Side-chain replacements in a minibinder for a ribonuclease P protein

The target was the protein component of ribonuclease P from Chthonomonas: MLPRPLRLRARKDFQAVYREGRSLVNRDVVLYLRKRNGDDASNPSHPRIGFVVSKKVGKAVIRNRLRRRLREAVRLQVKRLKQEPYDLVFVARSSLLKRAWPDVLTAVSAVLQQAGILDEAGGENSSSGGEGAGG

The starting design was a helical minibinder of 63 residues: DNIEELLAVAAEFLTPEEIESILGKFDRTLKEAYENGKMSDEEIQKQLNELMFELTKEDFENQ

Co-folded model of the target and the binder:
Amino acid sequence: MLPRPLRLRARKDFQAVYREGRSLVNRDVVLYLRKRNGDDASNPSHPRIGFVVSKKVGKAVIRNRLRRRLREAVRLQVKRLKQEPYDLVFVARSSLLKRAWPDVLTAVSAVLQQAGILDEAGGENSSSGGEGAGG
Amino acid sequence: DNIEELLAVAAEFLTPEEIESILGKFDRTLKEAYENGKMSDEEIQKQLNELMFELTKEDFENQ
Repeated sequence: MLPRPLRLRARKDFQAVYREGRSLVNRDVVLYLRKRNGDDASNPSHPRIGFVVSKKVGKAVIRNRLRRRLREAVRLQVKRLKQEPYDLVFVARSSLLKRAWPDVLTAVSAVLQQAGILDEAGGENSSSGGEGAGG
Repeated sequence: DNIEELLAVAAEFLTPEEIESILGKFDRTLKEAYENGKMSDEEIQKQLNELMFELTKEDFENQ
């Protein structure tokens, strides 16, 4: 579950992301992202994230389940996000309905990597398998 | 450039009748403006983003 401070909630904030941000598309999701500027005073330096599942995707039970799966896939990446004031909106495409859980994870991680907002400088990231010496 | 991919995504969220009525007019209008030099790729992208916002805004409350 995504902590409440990390949730994008206000309609005006969603609108700003669509209008002023950039979009990345893969087969299963669209990611809209926008870096908040200083004019939004009192902005926390952490990301805020919203999830959208169109009514065209299915009935409410199906949409709620898909939204929950998408939110969980993103939650697993939260520790790797740069601690910068990004607003993110994930839009589920209908193909996501057919994906097994590993493919949902792959779709989310791929679009976040394309966005360049994953933190490589976490100290232990890409070298976790090769580091054997103390230090 | 995401223009064609975003158009395809927008079409996923429309009925066939809405696709013909809304998206068809939208695509023709933008294509004509672009080909006549009246609109940049940047402006076309902004119009598509507005369309995507309108097609998805009802779900913002489900956070």

The site combined a target helix bearing R11, F14, Y18 and R19 with strands bearing S23, V25, V30, Y32, V52 and V91, bordered by the basic K55, K56, R67 and R93. The binder met it mainly with its first and fourth helices. All structures and binding effects described here were inferred by computation, not observed.

1. The first round combined N2->H + F13->Q + K57->L. Binder N2 had hydrogen-bonded to target S23, F13 lay against target S54 and V91, and K57 sat near the like charge of target R11. The variant was about as good a predicted binder as the start, which remained the working design. H2 kept the S23 bonds, Q13 bonded to target S54 and the A92 backbone, and L57 leaned on R11. Losses elsewhere, including binder N49's bond to target Y32, may have offset these contacts.

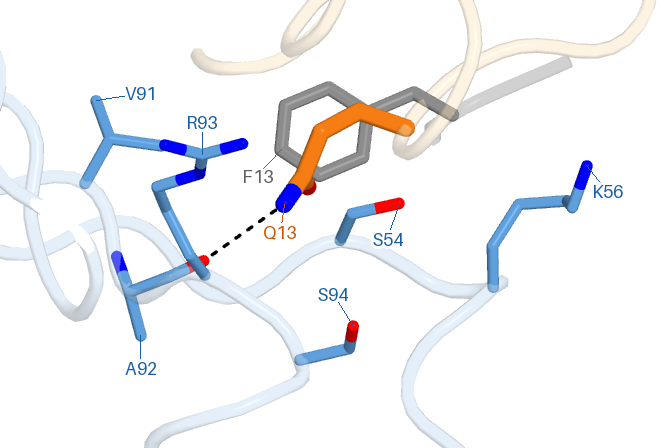
F13->Q near target S54, V91 and A92, with the old side chain gray, the new one orange and target residues blue. Here and below, any dashes link polar atoms that lie close in one sampled model; the text goes by what most predictions agree on, which may be fewer bonds.

2. Next came V9->A + T56->Q + K57->L. Binder V9 had rested on target V30 and R93, T56 bonded to target Y18 and touched V52, and K57 was near target R11. The result was a much poorer predicted binder. No reliable complex emerged, and this round alone could not single out a cause.

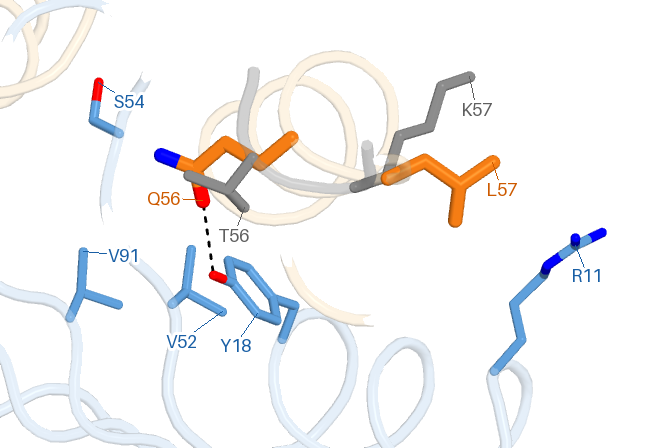
T56->Q + K57->L with target R11, Y18 and V52.

3. In F13->Q + Q45->E + E50->I, binder F13 had contacted target S54 and V91, Q45 grazed target S23, and E50 formed a salt bridge with target R19. This was a better predicted binder and became the working design. Q13 bonded to target S54 and K56, while binder E18 gained a salt bridge to K56; neither E45 nor I50 held a steady contact. An amide plausibly suited this polar edge, though the gain belonged to the trio. The R19 bridge appeared dispensable.

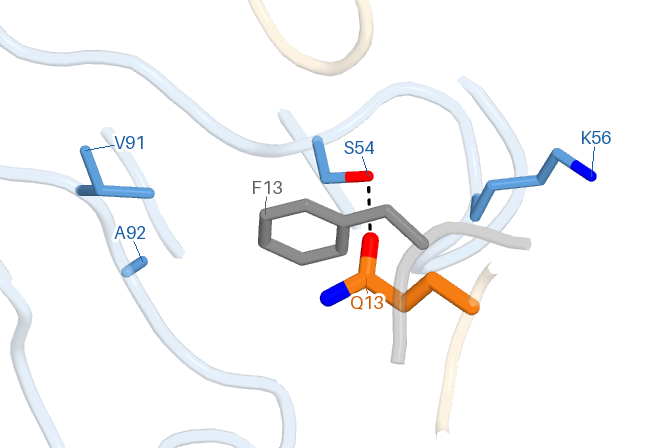
F13->Q with target S54, K56 and V91.

4. The replacements E5->K + L6->I + E54->L followed. Binder E5 and L6 had both rested on target V25, E5 also paired with target R93, and E54 brushed target K55. A much poorer predicted binder resulted, without a dependable placement. Removing acids and adding a lysine probably sat badly with so basic a surface, though isoleucine might also have disturbed the packing.

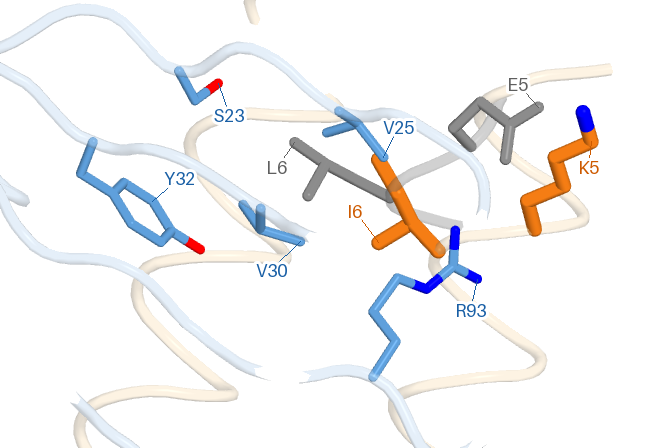
E5->K + L6->I with target V25, V30 and R93.

5. With E5->Q + L6->H + L55->I, the same binder residues over target V25 changed, along with L55, whose backbone had bonded to that of target K55. The variant was a far poorer predicted binder and could not be placed with confidence. Losing E5's charge and putting a polar ring against V25 were both plausible costs.

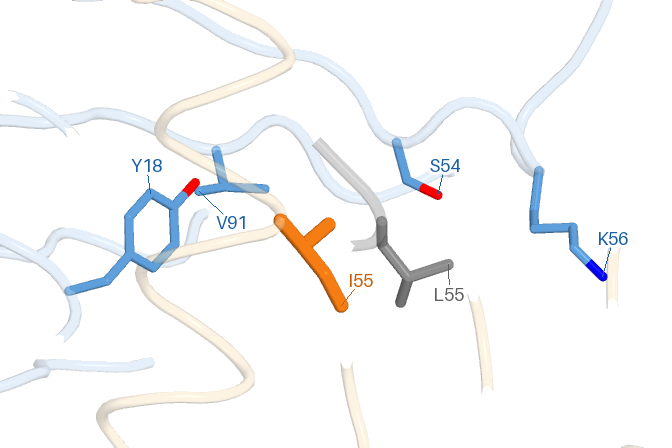
L55->I overlaid on the earlier design's pose, with target Y18, S54 and V91.

6. L14->M changed a binder loop residue that had only grazed target K56. It gave a poorer predicted binder. Methionine touched K56 just as lightly, but binder E18 lost its salt bridge there and Q13 its packing. Leucine may have mattered for holding the loop in shape.

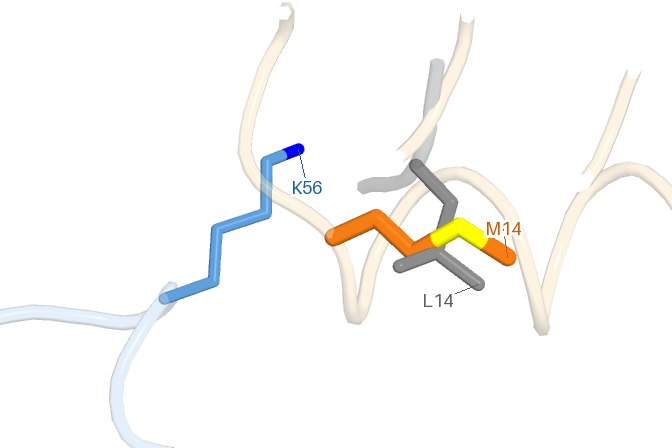
L14->M beside target K56.

7. This round tried F53->Y + E54->D + L55->I. Binder F53 had lain against target R11, Q15 and Y18, while E54 brushed target K55 and L55 shared a backbone bond with it. The outcome was a much poorer predicted binder, with no trustworthy arrangement. Aspartate and isoleucine favor helices less than the residues they replaced, so the fourth helix may have suffered.

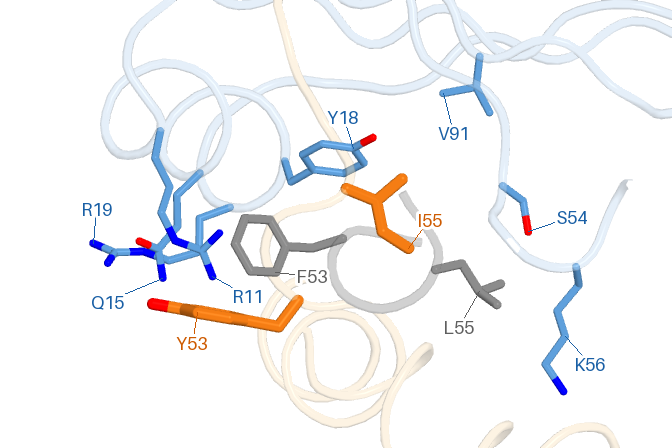
F53->Y + L55->I overlaid on the earlier design's pose, with target R11, Q15, Y18 and S54.

8. F60->I replaced a binder ring nestled among target R11, F14, Y18 and V52. The design became a poorer predicted binder. Isoleucine kept the other contacts but no longer reached Y18, suggesting that this pocket needed the breadth of an aromatic ring as well as hydrophobicity.

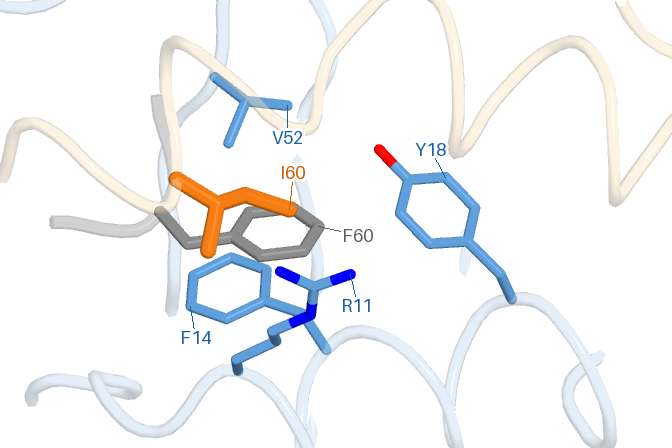
F60->I among target R11, F14, Y18 and V52.

9. Before E12->D + E45->V + F53->Y, binder E12 had paired with target R93, E45 had no steady partner, and F53 contacted target R11, Q15 and Y18. The combination was a far poorer predicted binder. D12 kept the salt bridge and V45 skimmed target S23, while Y53 traded target R11 for F14, and binder N49 lost its bond to target Y32. Tyrosine may have seated the helix differently, but removing an acid was another candidate.

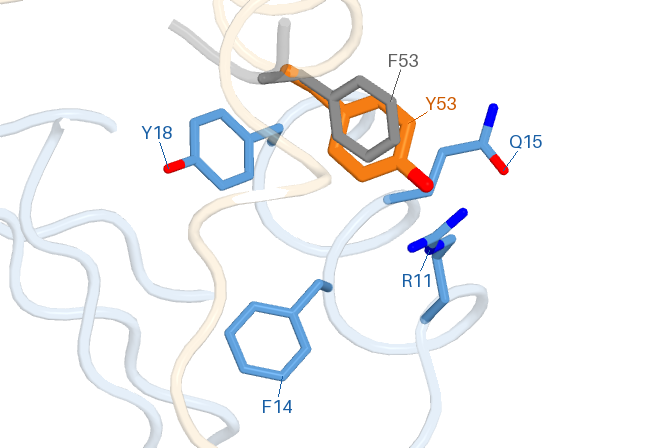
F53->Y with target R11, F14, Q15 and Y18.

10. N2->H was tested alone, at the binder residue that bonded to the side chain and backbone of target S23. It made a much poorer predicted binder. Histidine kept those bonds and added packing, so the local contacts did not explain the drop. Farther off, binder Q13 lost its side-chain bond to target S54 and E18 its bridge to target K56.

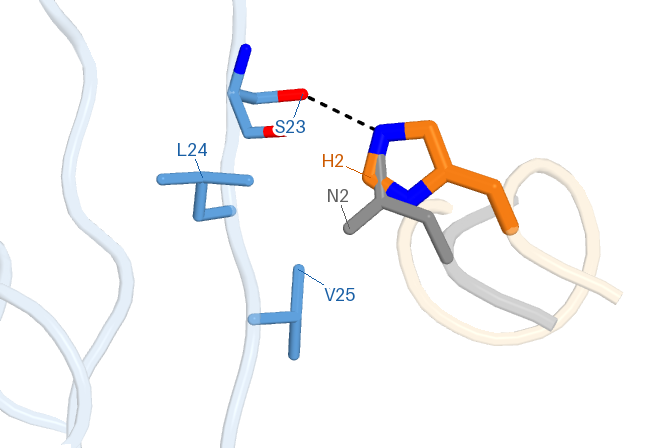
N2->H with target S23, L24 and V25.

11. V9->A shortened a binder side chain that had rested against target R93. The variant was a far poorer predicted binder, lacking any reliable placement. Valine's methyl groups probably supported the first helix against the arginine's aliphatic stem, and their loss could also have accounted for round 2.

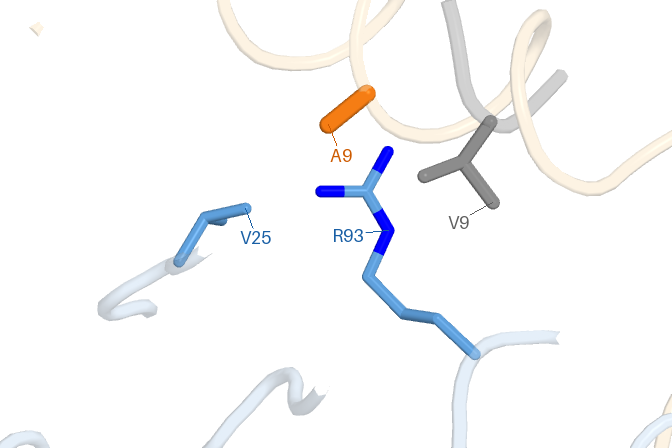
V9->A with target V25 and R93.

12. L14->E put an acid at the binder loop position that lightly touched target K56. A much poorer predicted binder came out, and its position on the target was uncertain. The nearby lysine offered no evident rescue, consistent with leucine serving the binder's own structure.

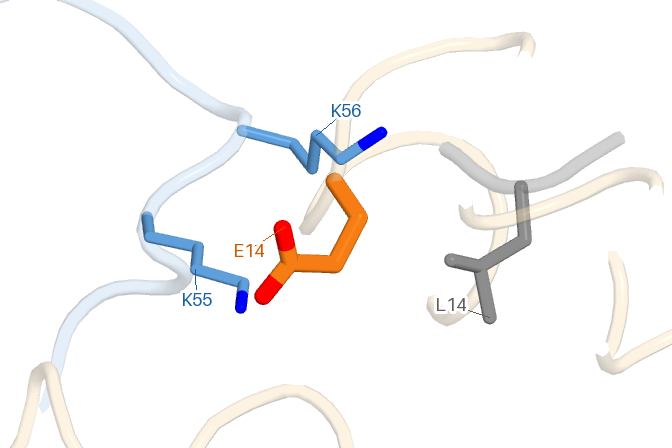
L14->E overlaid on the earlier design's pose, with target K55 and K56.

13. The next set was N2->H + I22->E + K46->R. Binder N2 had bonded to target S23, whereas I22 and K46 had no lasting target contact. Together they gave a better predicted binder, which became the working design. H2 bonded to S23 and lay against it, and binder T15 and E18 now engaged target K55. E22 and R46 stayed clear of the target. Since histidine alone had done badly, these partners probably helped indirectly, perhaps through overall charge or helix stability.

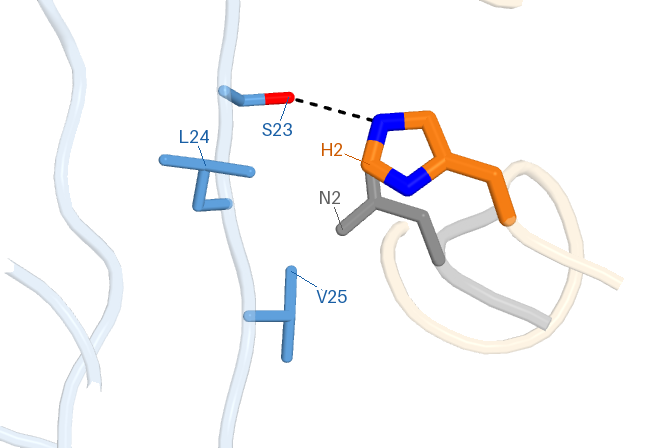
N2->H beside target S23, L24 and V25.

14. In V9->A + L14->M + K57->L, binder V9 had contacted target V30 and R93, L14 grazed target K56, and K57 lacked a steady partner. This was a much poorer predicted binder, with no convincing complex. A9 and M14 had each been harmful alone, so little could be inferred about L57.

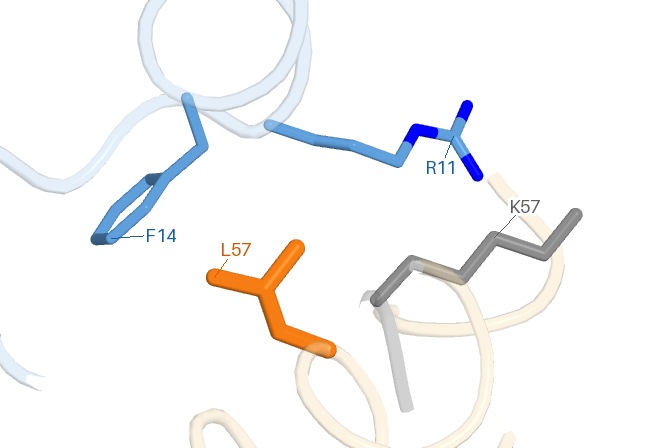
K57->L with target R11 and F14.

15. V9->L + D59->E + Q63->E came next. Binder V9 had touched target V30 and R93; D59 engaged target V53, S54 and the K55 backbone and paired with R63; binder Q63 skimmed target R9 and R71. The variant proved a far poorer predicted binder. L9 kept valine's partners, E59 bridged target R63 and R67, and E63 paired with target R7. The longer E59 gave up aspartate's packing and backbone bond, suggesting that added salt bridges could not replace a close fit, though no replacement was isolated.

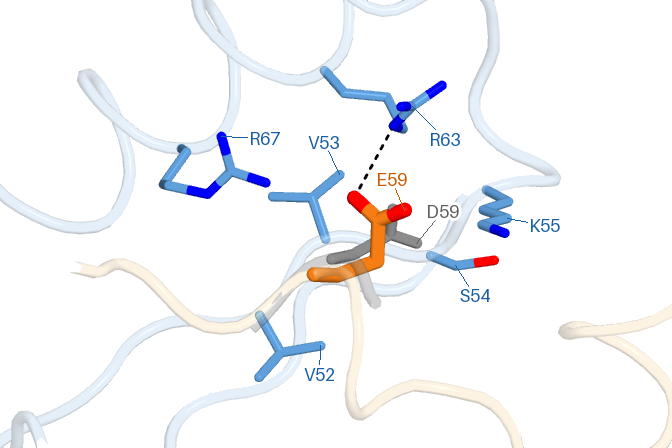
D59->E with target V53, S54, K55, R63 and R67.

16. T56->Q lengthened a binder residue that had bonded to target Y18 and touched V52. The result was a better predicted binder and was carried forward as the working design. Glutamine retained both contacts and reached target V91, while binder F60 regained target Y18. Its longer chain probably filled the space better while still offering a partner to the tyrosine hydroxyl, a benefit apparently masked in round 2.

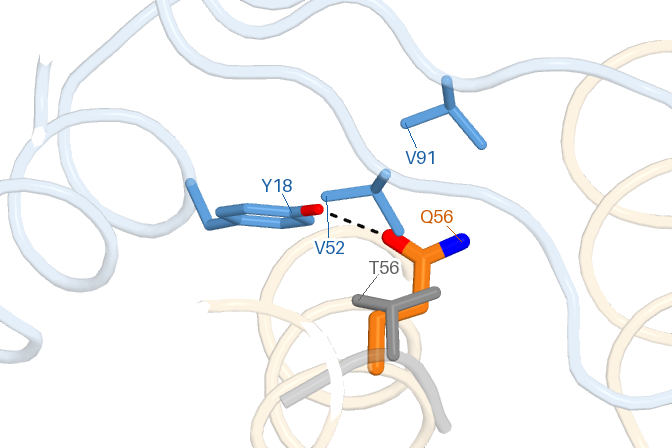
T56->Q with target Y18, V52 and V91.

17. For V9->A + F60->I + E61->D, binder V9 had rested on target V30 and R93, F60 on target F14, Y18 and V52, and E61 had no steady contact. The design was a much poorer predicted binder and found no dependable placement. Trimming hydrophobic contacts on both helices likely sufficed, leaving D61's effect unknown.

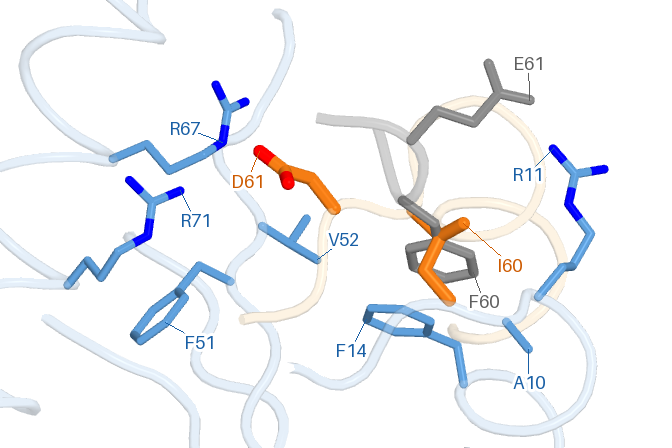
F60->I + E61->D overlaid on the earlier design's pose, with target R11, F14 and V52.

18. L14->M was tried on the new working design, where binder L14 still only brushed target K56. It yielded a far poorer predicted binder that could not be reliably positioned. So light a contact did not explain this, again hinting at a structural role for leucine.

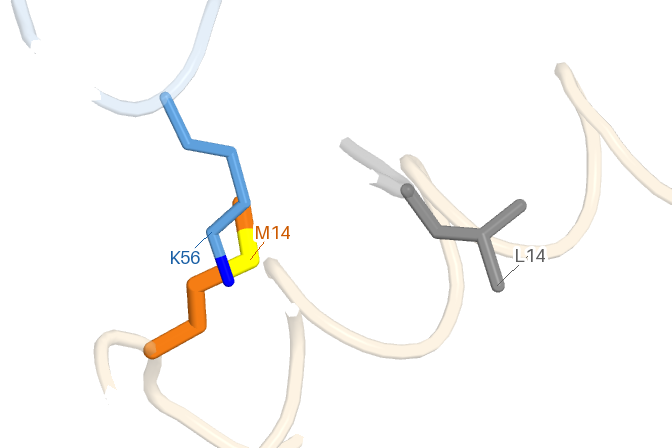
L14->M overlaid on the earlier design's pose, with target K56.

19. F60->I was also revisited, with the binder's ring lying against target F14, Y18 and V52. This variant was a much poorer predicted binder. Isoleucine again missed Y18, and binder N49 lost its bond to that residue's backbone, supporting the need for a ring here.

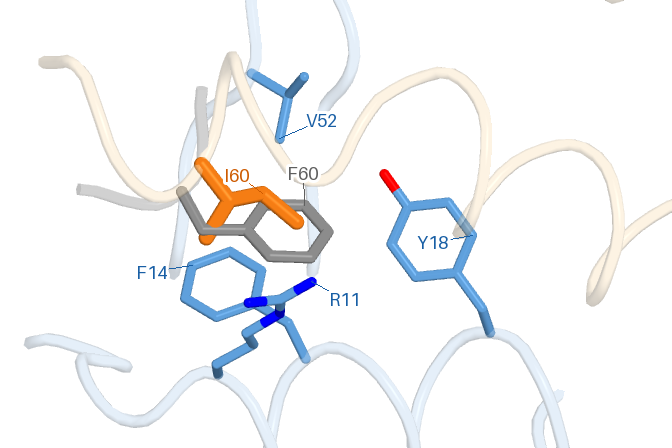
F60->I with target F14, Y18 and V52.

The best design overall came from round 16 and carried N2->H + F13->Q + I22->E + Q45->E + K46->R + E50->I + T56->Q. It was a far better predicted binder than the start, with a confidently modelled interface: DHIEELLAVAAEQLTPEEIESELGKFDRTLKEAYENGKMSDEEIERQLNILMFELQKEDFENQ

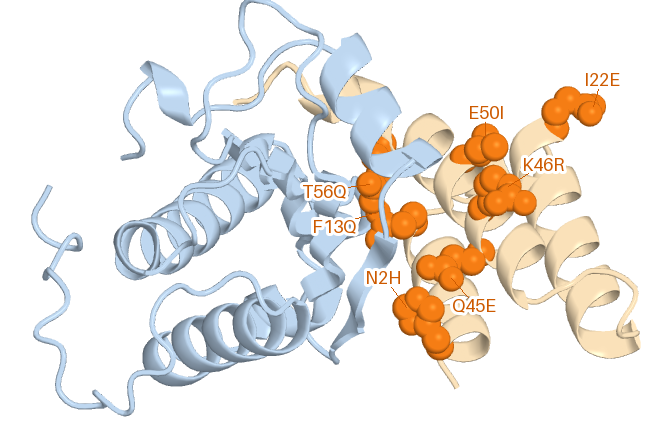
The final complex, with the target pale blue, the binder pale orange and side chains differing from the start as orange spheres.

The predictions favored a fourth helix fitted closely around target Y18. Binder F60 needed its ring against target F14, Y18 and V52, and glutamine at binder position 56 bonded to Y18 while reaching target V91. Binder F53 and the short, acidic D59 were best retained, although both were changed only in combinations.

On the first helix, the predictions favored V9 against target V30 and R93 and, less certainly, L6 on target V25 and glutamine at position 13 beside target S54. In the final model, binder E12 and E18 paired with target R93 and K55. Histidine at binder position 2 featured in a gain only alongside E22 and R46. The changes to avoid were shrinking binder V9 or F60, replacing L14 despite its slight contact, and probably removing E5's charge or trading close packing for extra salt bridges.